# Reshaping a nanobody against a Sulfurimonas DUF255 protein

The nanobody covers a surface of β-strands, flanked by loops and helices, on a DUF255 domain-containing protein from Sulfurimonas. All structures and outcomes here come from computer prediction, and none is measured in a laboratory.

Target sequence: MKFLLSIVMLIATLSANFNWPSDYEAALSQAKAQKKDVYLFLGSEYCKYCEKFENEILSREDVLKKLKKKYVLIYLSRDIDDIPSHLETKPVPRHYFLNYKGEIIYTTIGYRSFEGFNELLNEVDEAKKD

Starting nanobody: QVQLVESGGGSVQAGGSLRLSCAASGNISSFFIMGWFRQAPGKEREGVAALITGDGPTYYADSVKGRFTVSLDNAKNTVYLQMNSLKPEDTALYYCAASFDFRANRPFKDEFYQYWGQGTQVTVSA

The two are predicted to dock like this:
Amino acid sequence: MKFLLSIVMLIATLSANFNWPSDYEAALSQAKAQKKDVYLFLGSEYCKYCEKFENEILSREDVLKKLKKKYVLIYLSRDIDDIPSHLETKPVPRHYFLNYKGEIIYTTIGYRSFEGFNELLNEVDEAKKD
Amino acid sequence: QVQLVESGGGSVQAGGSLRLSCAASGNISSFFIMGWFRQAPGKEREGVAALITGDGPTYYADSVKGRFTVSLDNAKNTVYLQMNSLKPEDTALYYCAASFDFRANRPFKDEFYQYWGQGTQVTVSA
Repeated sequence: MKFLLSIVMLIATLSANFNWPSDYEAALSQAKAQKKDVYLFLGSEYCKYCEKFENEILSREDVLKKLKKKYVLIYLSRDIDDIPSHLETKPVPRHYFLNYKGEIIYTTIGYRSFEGFNELLNEVDEAKKD
Repeated sequence: QVQLVESGGGSVQAGGSLRLSCAASGNISSFFIMGWFRQAPGKEREGVAALITGDGPTYYADSVKGRFTVSLDNAKNTVYLQMNSLKPEDTALYYCAASFDFRANRPFKDEFYQYWGQGTQVTVSA
């Protein structure tokens, strides 16, 4: 048990900020099962504004709690992950809001401050009322 | 700064064809969507055709389906509108537009397009 506790502590340190799922089909299946949409953040391993957004905004507990109410969360890196073709080759950082079928509800580019990201979430809520 | 410049407008008889061009000053593939809009005298501006860049889907107004084709040439940094079987009701000022953003239920909502050209006139005579 003490040896397992040491492993759990290492896993806990590895669960820092960017342990988001990267399996697109699994995210869609989960969204369908939970009757949620999908928030997909598209970034790059060499994108300073992506890193800034991840560290300053997506790391916040209040942001994560708000997002998880409505969305299954997924992160894809342009440099590491297979990107669905209809989402590929777009400027990063990019925010995708998808339904459970992978159809785009709303998409936009750019770093967002805390206030800017909350405004974006409100705009997406309005787009869903169409 | 992005600039969009339309060309290829003119006068044609009904049943004829025209191809509109929209040259962009920036990298056209950086946009998420590019669209063609038109405004006839005394009418509101309406969406005609739109294309999601990077081999994405296209969208057409019902009034132009089967007659108009939107396409993209990345090498020339240009989007095209091929207009076939033209009708007098296609007479309008045609605009090119682009956006980094997309709202799926509204591919033709002009408030979501960030950049606009000056327009090119198309006149179709009976």

Numbering is sequential along each chain, with no antibody scheme. Substitutions are always in the binder, and each mutant is built on and compared with the current lead, initially the starting nanobody.

## D101E

Binder D101, in CDR3, touches and hydrogen-bonds to target T108. What does a longer acid do?

Prediction: The mutant ranks lower, and the model cannot place it reliably. The extra methylene may overshoot the hydrogen bond.

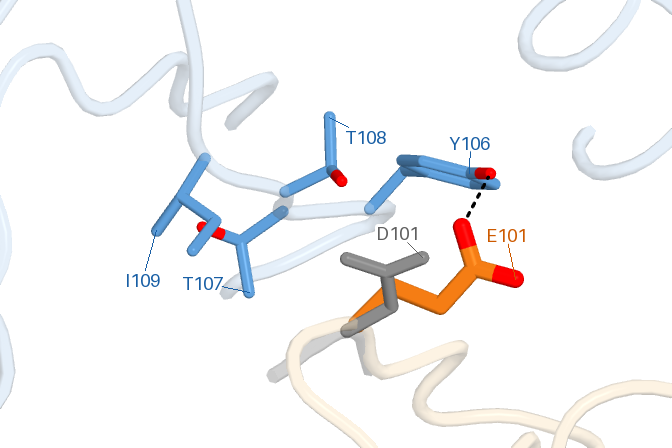
D101E beside target Y106 to I109, with the old side chain gray, the new one orange and target residues blue. Each close-up shows one of several predicted models, with close polar atoms joined by dashes; the text goes by what most predictions agree on, which may be fewer bonds.

## G54V/D55S

In CDR2, G54 grazes target S85 and D55 has no lasting partner. What happens with valine and serine?

Prediction: Predicted affinity increases greatly, and this becomes the current lead. V54 meets target H86, E88 and T89, S55 touches H86, and binder F32 gains T89. Valine probably fills empty space, while losing an acid near E88 may also help.

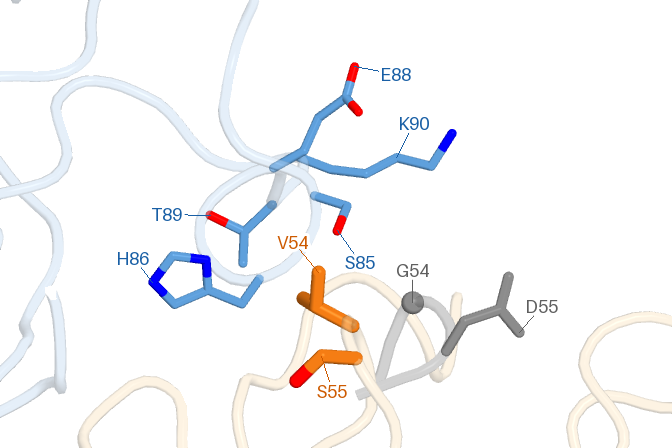
G54V/D55S with target S85, H86, E88, T89 and K90.

## S30D

CDR1's S30 only brushes target P91. How does aspartate fare?

Prediction: The modelled interface improves, and S30D is carried forward. D30 rests against P91, although binder F102 loses target I104. Attraction to nearby target K90 is conceivable, but no salt bridge appears.

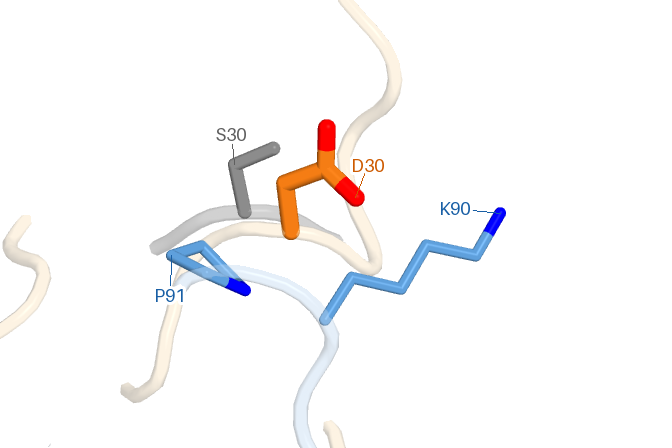
S30D with target K90 and P91.

## S55G/F102Y

Binder S55 touches target H86, and F102 forms a backbone-to-backbone hydrogen bond with target T107. What if one loses a side chain and the other gains a hydroxyl?

Prediction: The pair is predicted to weaken binding. Y102 keeps the bond and reaches target I104, but G55 leaves H86. That loss may be the cost, though neither substitution is isolated.

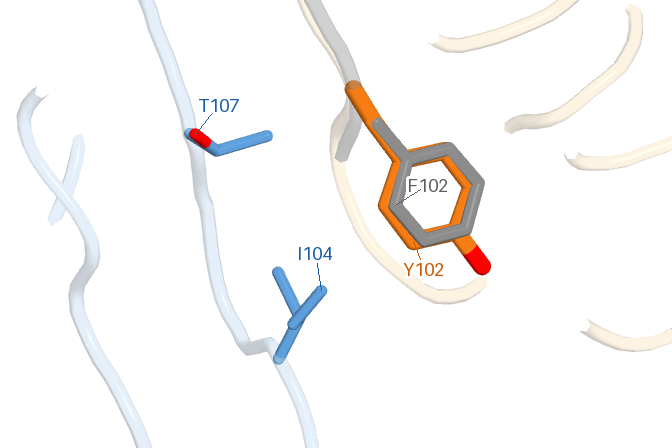
F102Y with target I104 and T107.

## D101N

Can an amide replace D101 in its hydrogen bond to target T108?

Prediction: This mutant ranks lower. N101 keeps the bond, while binder F102 regains target I104 and V54 loses H86. Given the glutamate result, both aspartate's length and its charge seem to matter.

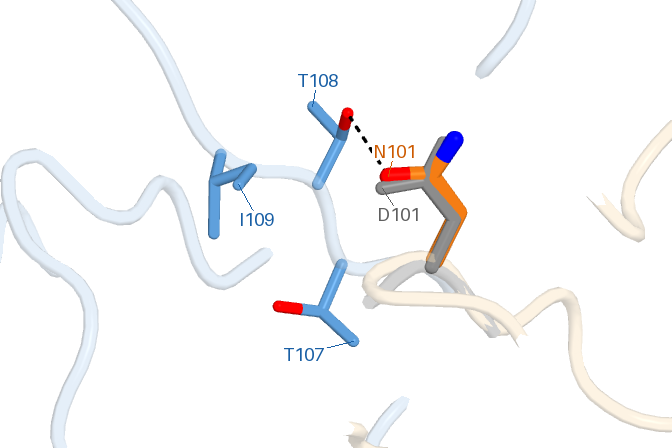
D101N with target T107, T108 and I109.

## F100I/R103Y

Binder F100 lies against target P91 and I109, its backbone bonded to R94. R103 touches target Y106 and A127 and forms a salt bridge with D130. What follows from replacing both?

Prediction: The modelled interface deteriorates sharply, leaving no dependable arrangement. Losing the ring at 100, the charge at 103, or both could be responsible.

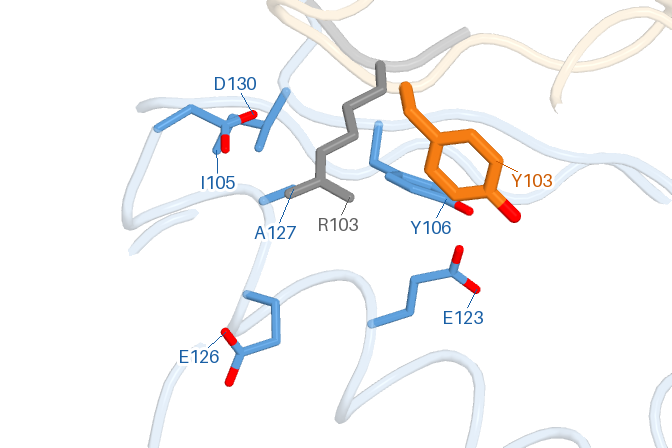
R103Y, laid onto the earlier design's pose, with target Y106, A127 and D130.

## F100Y/F108L

F100 contacts target P91, R94 and I109, whereas binder F108 has no steady partner. How do tyrosine and leucine compare?

Prediction: The mutant is predicted to bind more tightly and becomes the current lead. Y100 keeps the same contacts and L108 stays off the target, while binder F102 regains I104 and R106 settles against D130. CDR3 may be better seated, through either substitution.

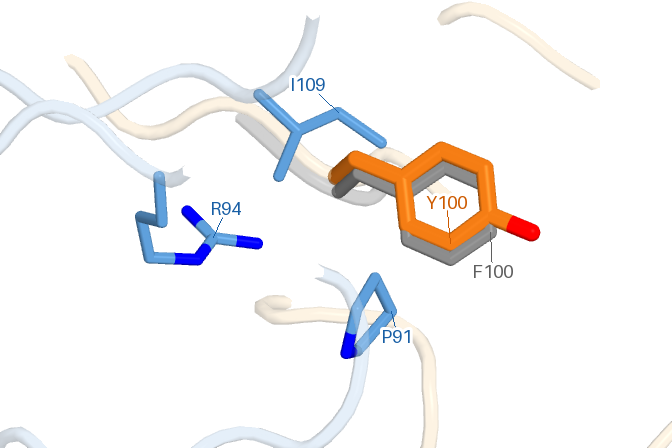
F100Y with target P91, R94 and I109.

## F32V/S55T

Binder F32 spans target T89, Y96, I104 and T107, and S55 touches H86. What do two β-branched residues do here?

Prediction: Predicted affinity decreases steeply. V32 reaches only T107, and binder V54 loses T89, though T55 keeps H86. Valine is probably too small for the ring's space, but threonine may share the blame.

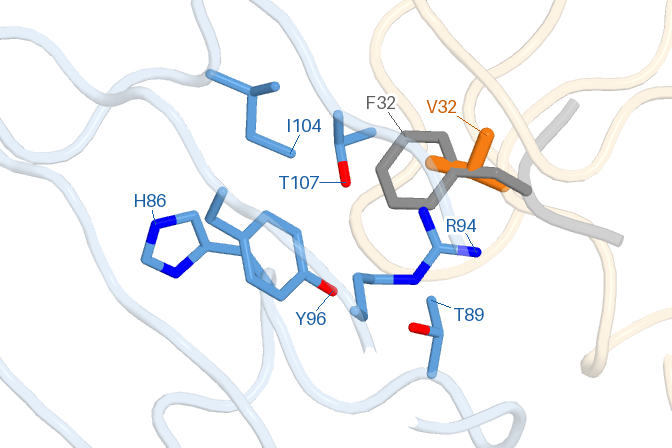
F32V with target T89, Y96, I104 and T107.

## Y100K

Y100 lies against target P91 and I109 and bonds to R94 through its backbone. Can lysine stand in?

Prediction: The mutant ranks far lower. K100 keeps R94 and I109 but loses P91. Binder D30 also leaves P91, V54 leaves H86, and R103 loses its salt bridge, although N105 gains a bond to the A127 backbone. A flexible cation near R94 seems a poor replacement for a flat ring.

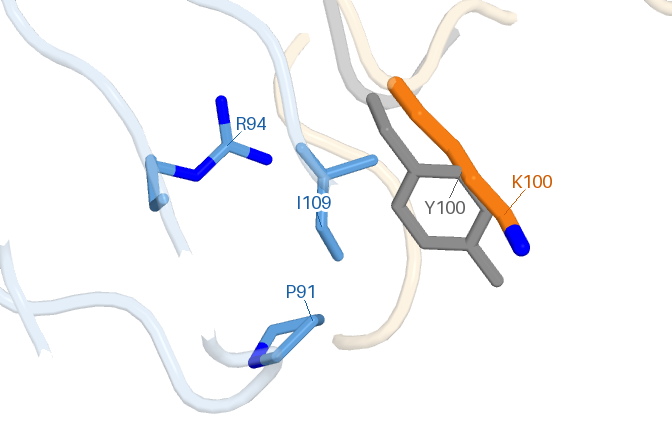
Y100K with target P91, R94 and I109.

## R106N

Binder R106 forms a salt bridge with target D130. What does a short, neutral residue change?

Prediction: The substitution is predicted to weaken binding. N106 scarcely reaches D130, and R103's bridge disappears too. Binder F32 gains R94 and N105 bonds to the A127 backbone, which apparently cannot make up for the lost charge pairs.

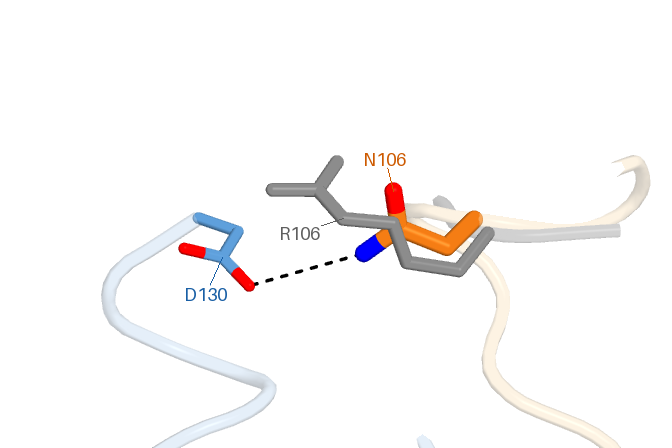
R106N with target D130.

## D101N/E111G

D101 bonds to target T108, while binder E111 makes no regular contact. What if both acids go?

Prediction: The modelled interface deteriorates. N101 still bonds to T108 and G111 touches nothing steadily, so the contacts offer no explanation. The result agrees with D101N alone.

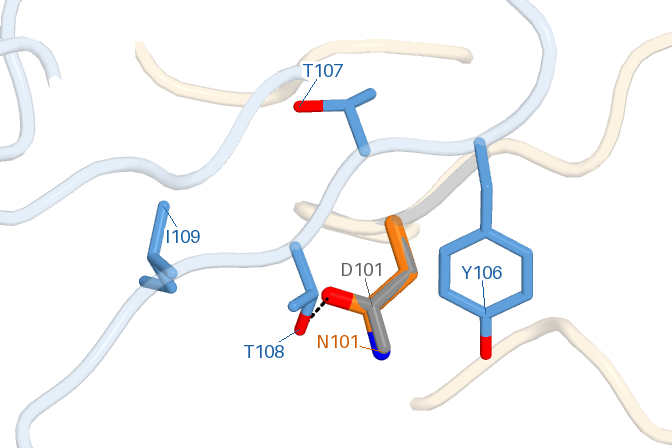
D101N with target Y106 to I109.

## S55G/R106N

S55 touches target H86, and R106 pairs with D130. How do these two substitutions combine?

Prediction: This mutant is predicted to bind much more weakly. Both contacts vanish and the nanobody shifts, with D30 leaving P91, F32 leaving T89 and V54 leaving H86. The drop exceeds that of R106N alone, suggesting that S55 helps steady the complex.

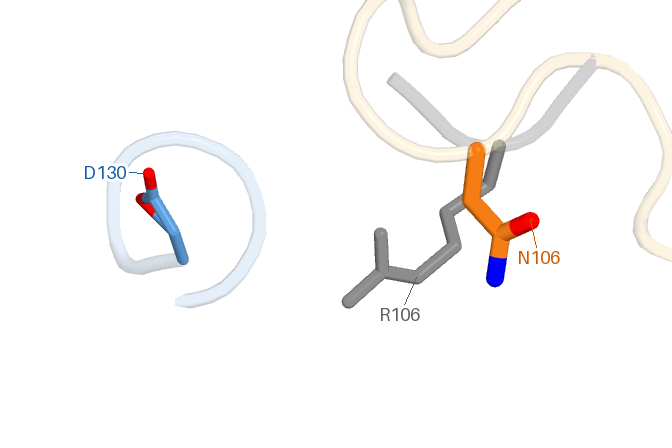
R106N with target D130.

## R103K/N105Y

Binder R103 contacts target Y106, A127 and D130, and N105 also touches D130. What about lysine and tyrosine?

Prediction: Predicted affinity decreases markedly. K103 retains only Y106. Y105 still touches D130, but R106 fits less closely there, while F32 gains R94. Arginine's reach and broad charged tip may matter, though tyrosine could also crowd the site.

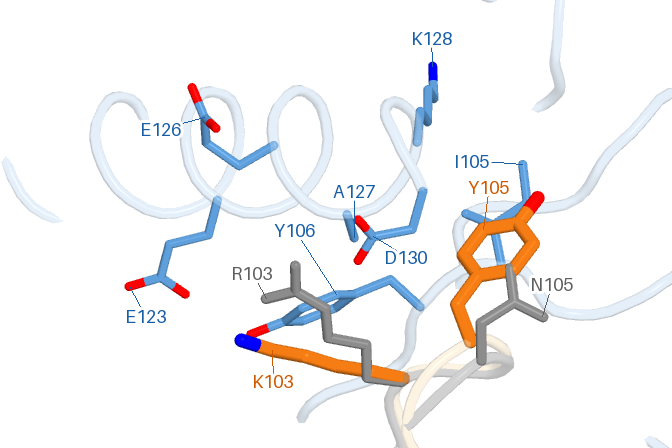
R103K/N105Y with target Y106, A127 and D130.

## D30I/Y100N

Binder D30 and Y100 both touch target P91, and Y100 also meets R94 and I109. What do isoleucine and asparagine bring?

Prediction: The mutant ranks much lower. I30 keeps P91 and binder N105 gains A127, but N100 holds only R94 and I109. As with lysine, the missing ring on P91 is a likely cause, although D30I is not tested separately.

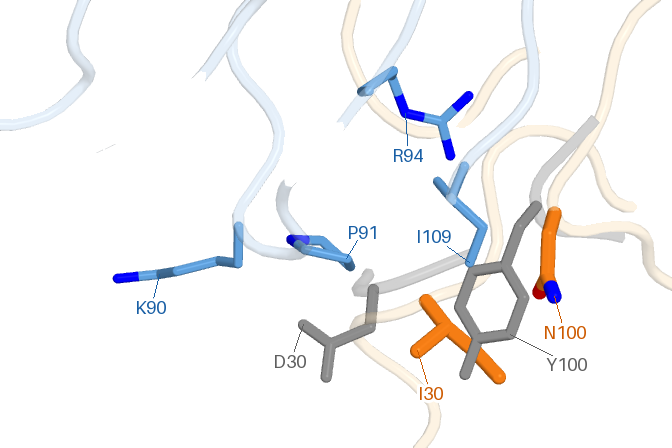
D30I/Y100N with target K90, P91, R94 and I109.

## Y100N/R103M

Y100 covers target P91 and I109, and R103 bridges to D130. What results from asparagine and methionine?

Prediction: The modelled interface deteriorates severely, and no placement is trustworthy. Methionine cannot form a salt bridge, which plausibly compounds the loss of the ring.

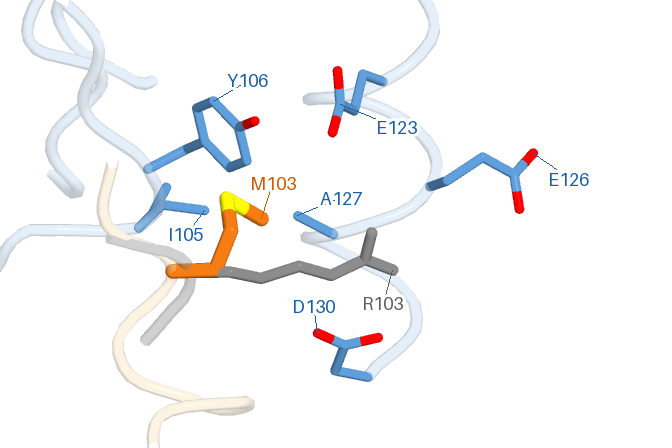
R103M, laid onto the earlier design's pose, with target Y106, A127 and D130.

## R103Y/A104M

Beside R103 and its bridge to D130, binder A104 touches target I105 and pairs with its backbone. How do tyrosine and methionine fare?

Prediction: The mutant ranks far lower, with its position on the target uncertain. Tyrosine removes the charge, and methionine might crowd the backbone pairing.

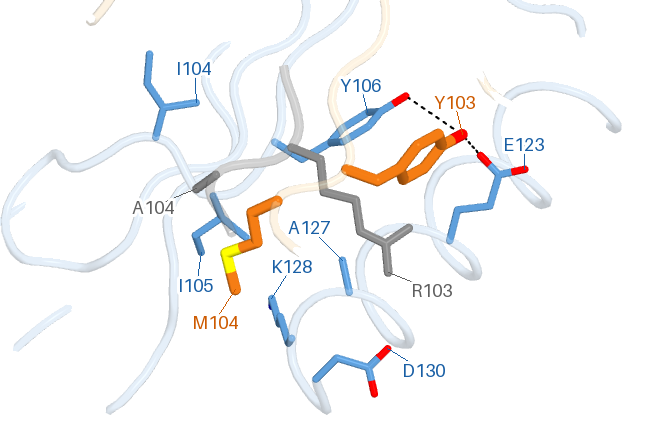
R103Y/A104M with target I105, Y106, A127 and D130.

## What this target wants

The best design carries S30D/G54V/D55S/F100Y/F108L. It ranks far higher than the start, and its interface is modelled with confidence.

Final nanobody: QVQLVESGGGSVQAGGSLRLSCAASGNISDFFIMGWFRQAPGKEREGVAALITVSGPTYYADSVKGRFTVSLDNAKNTVYLQMNSLKPEDTALYYCAASYDFRANRPLKDEFYQYWGQGTQVTVSA

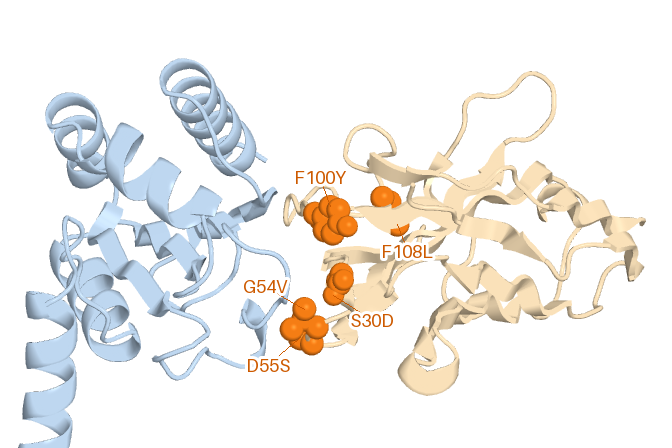
The final complex, with the target pale blue, the binder pale orange and side chains that differ from the start as orange spheres.

The predictions favor a CDR3 that pairs with the target strand, through the backbones of binder F102 and A104 at target T107 and I105. They favor an aromatic ring at binder 100 against P91 and I109, aspartate at 101 for T108, and arginines at 103 and 106 for D130. In the other loops, they favor aspartate at 30 by P91, phenylalanine at 32 across T89, Y96, I104 and T107, and valine and serine at 54 and 55 by H86.

Single substitutions argue against lengthening or neutralizing D101, lysine at 100 and asparagine at 106. Paired ones suggest, less firmly, avoiding a smaller residue at 32, glycine at 55 and any replacement of R103.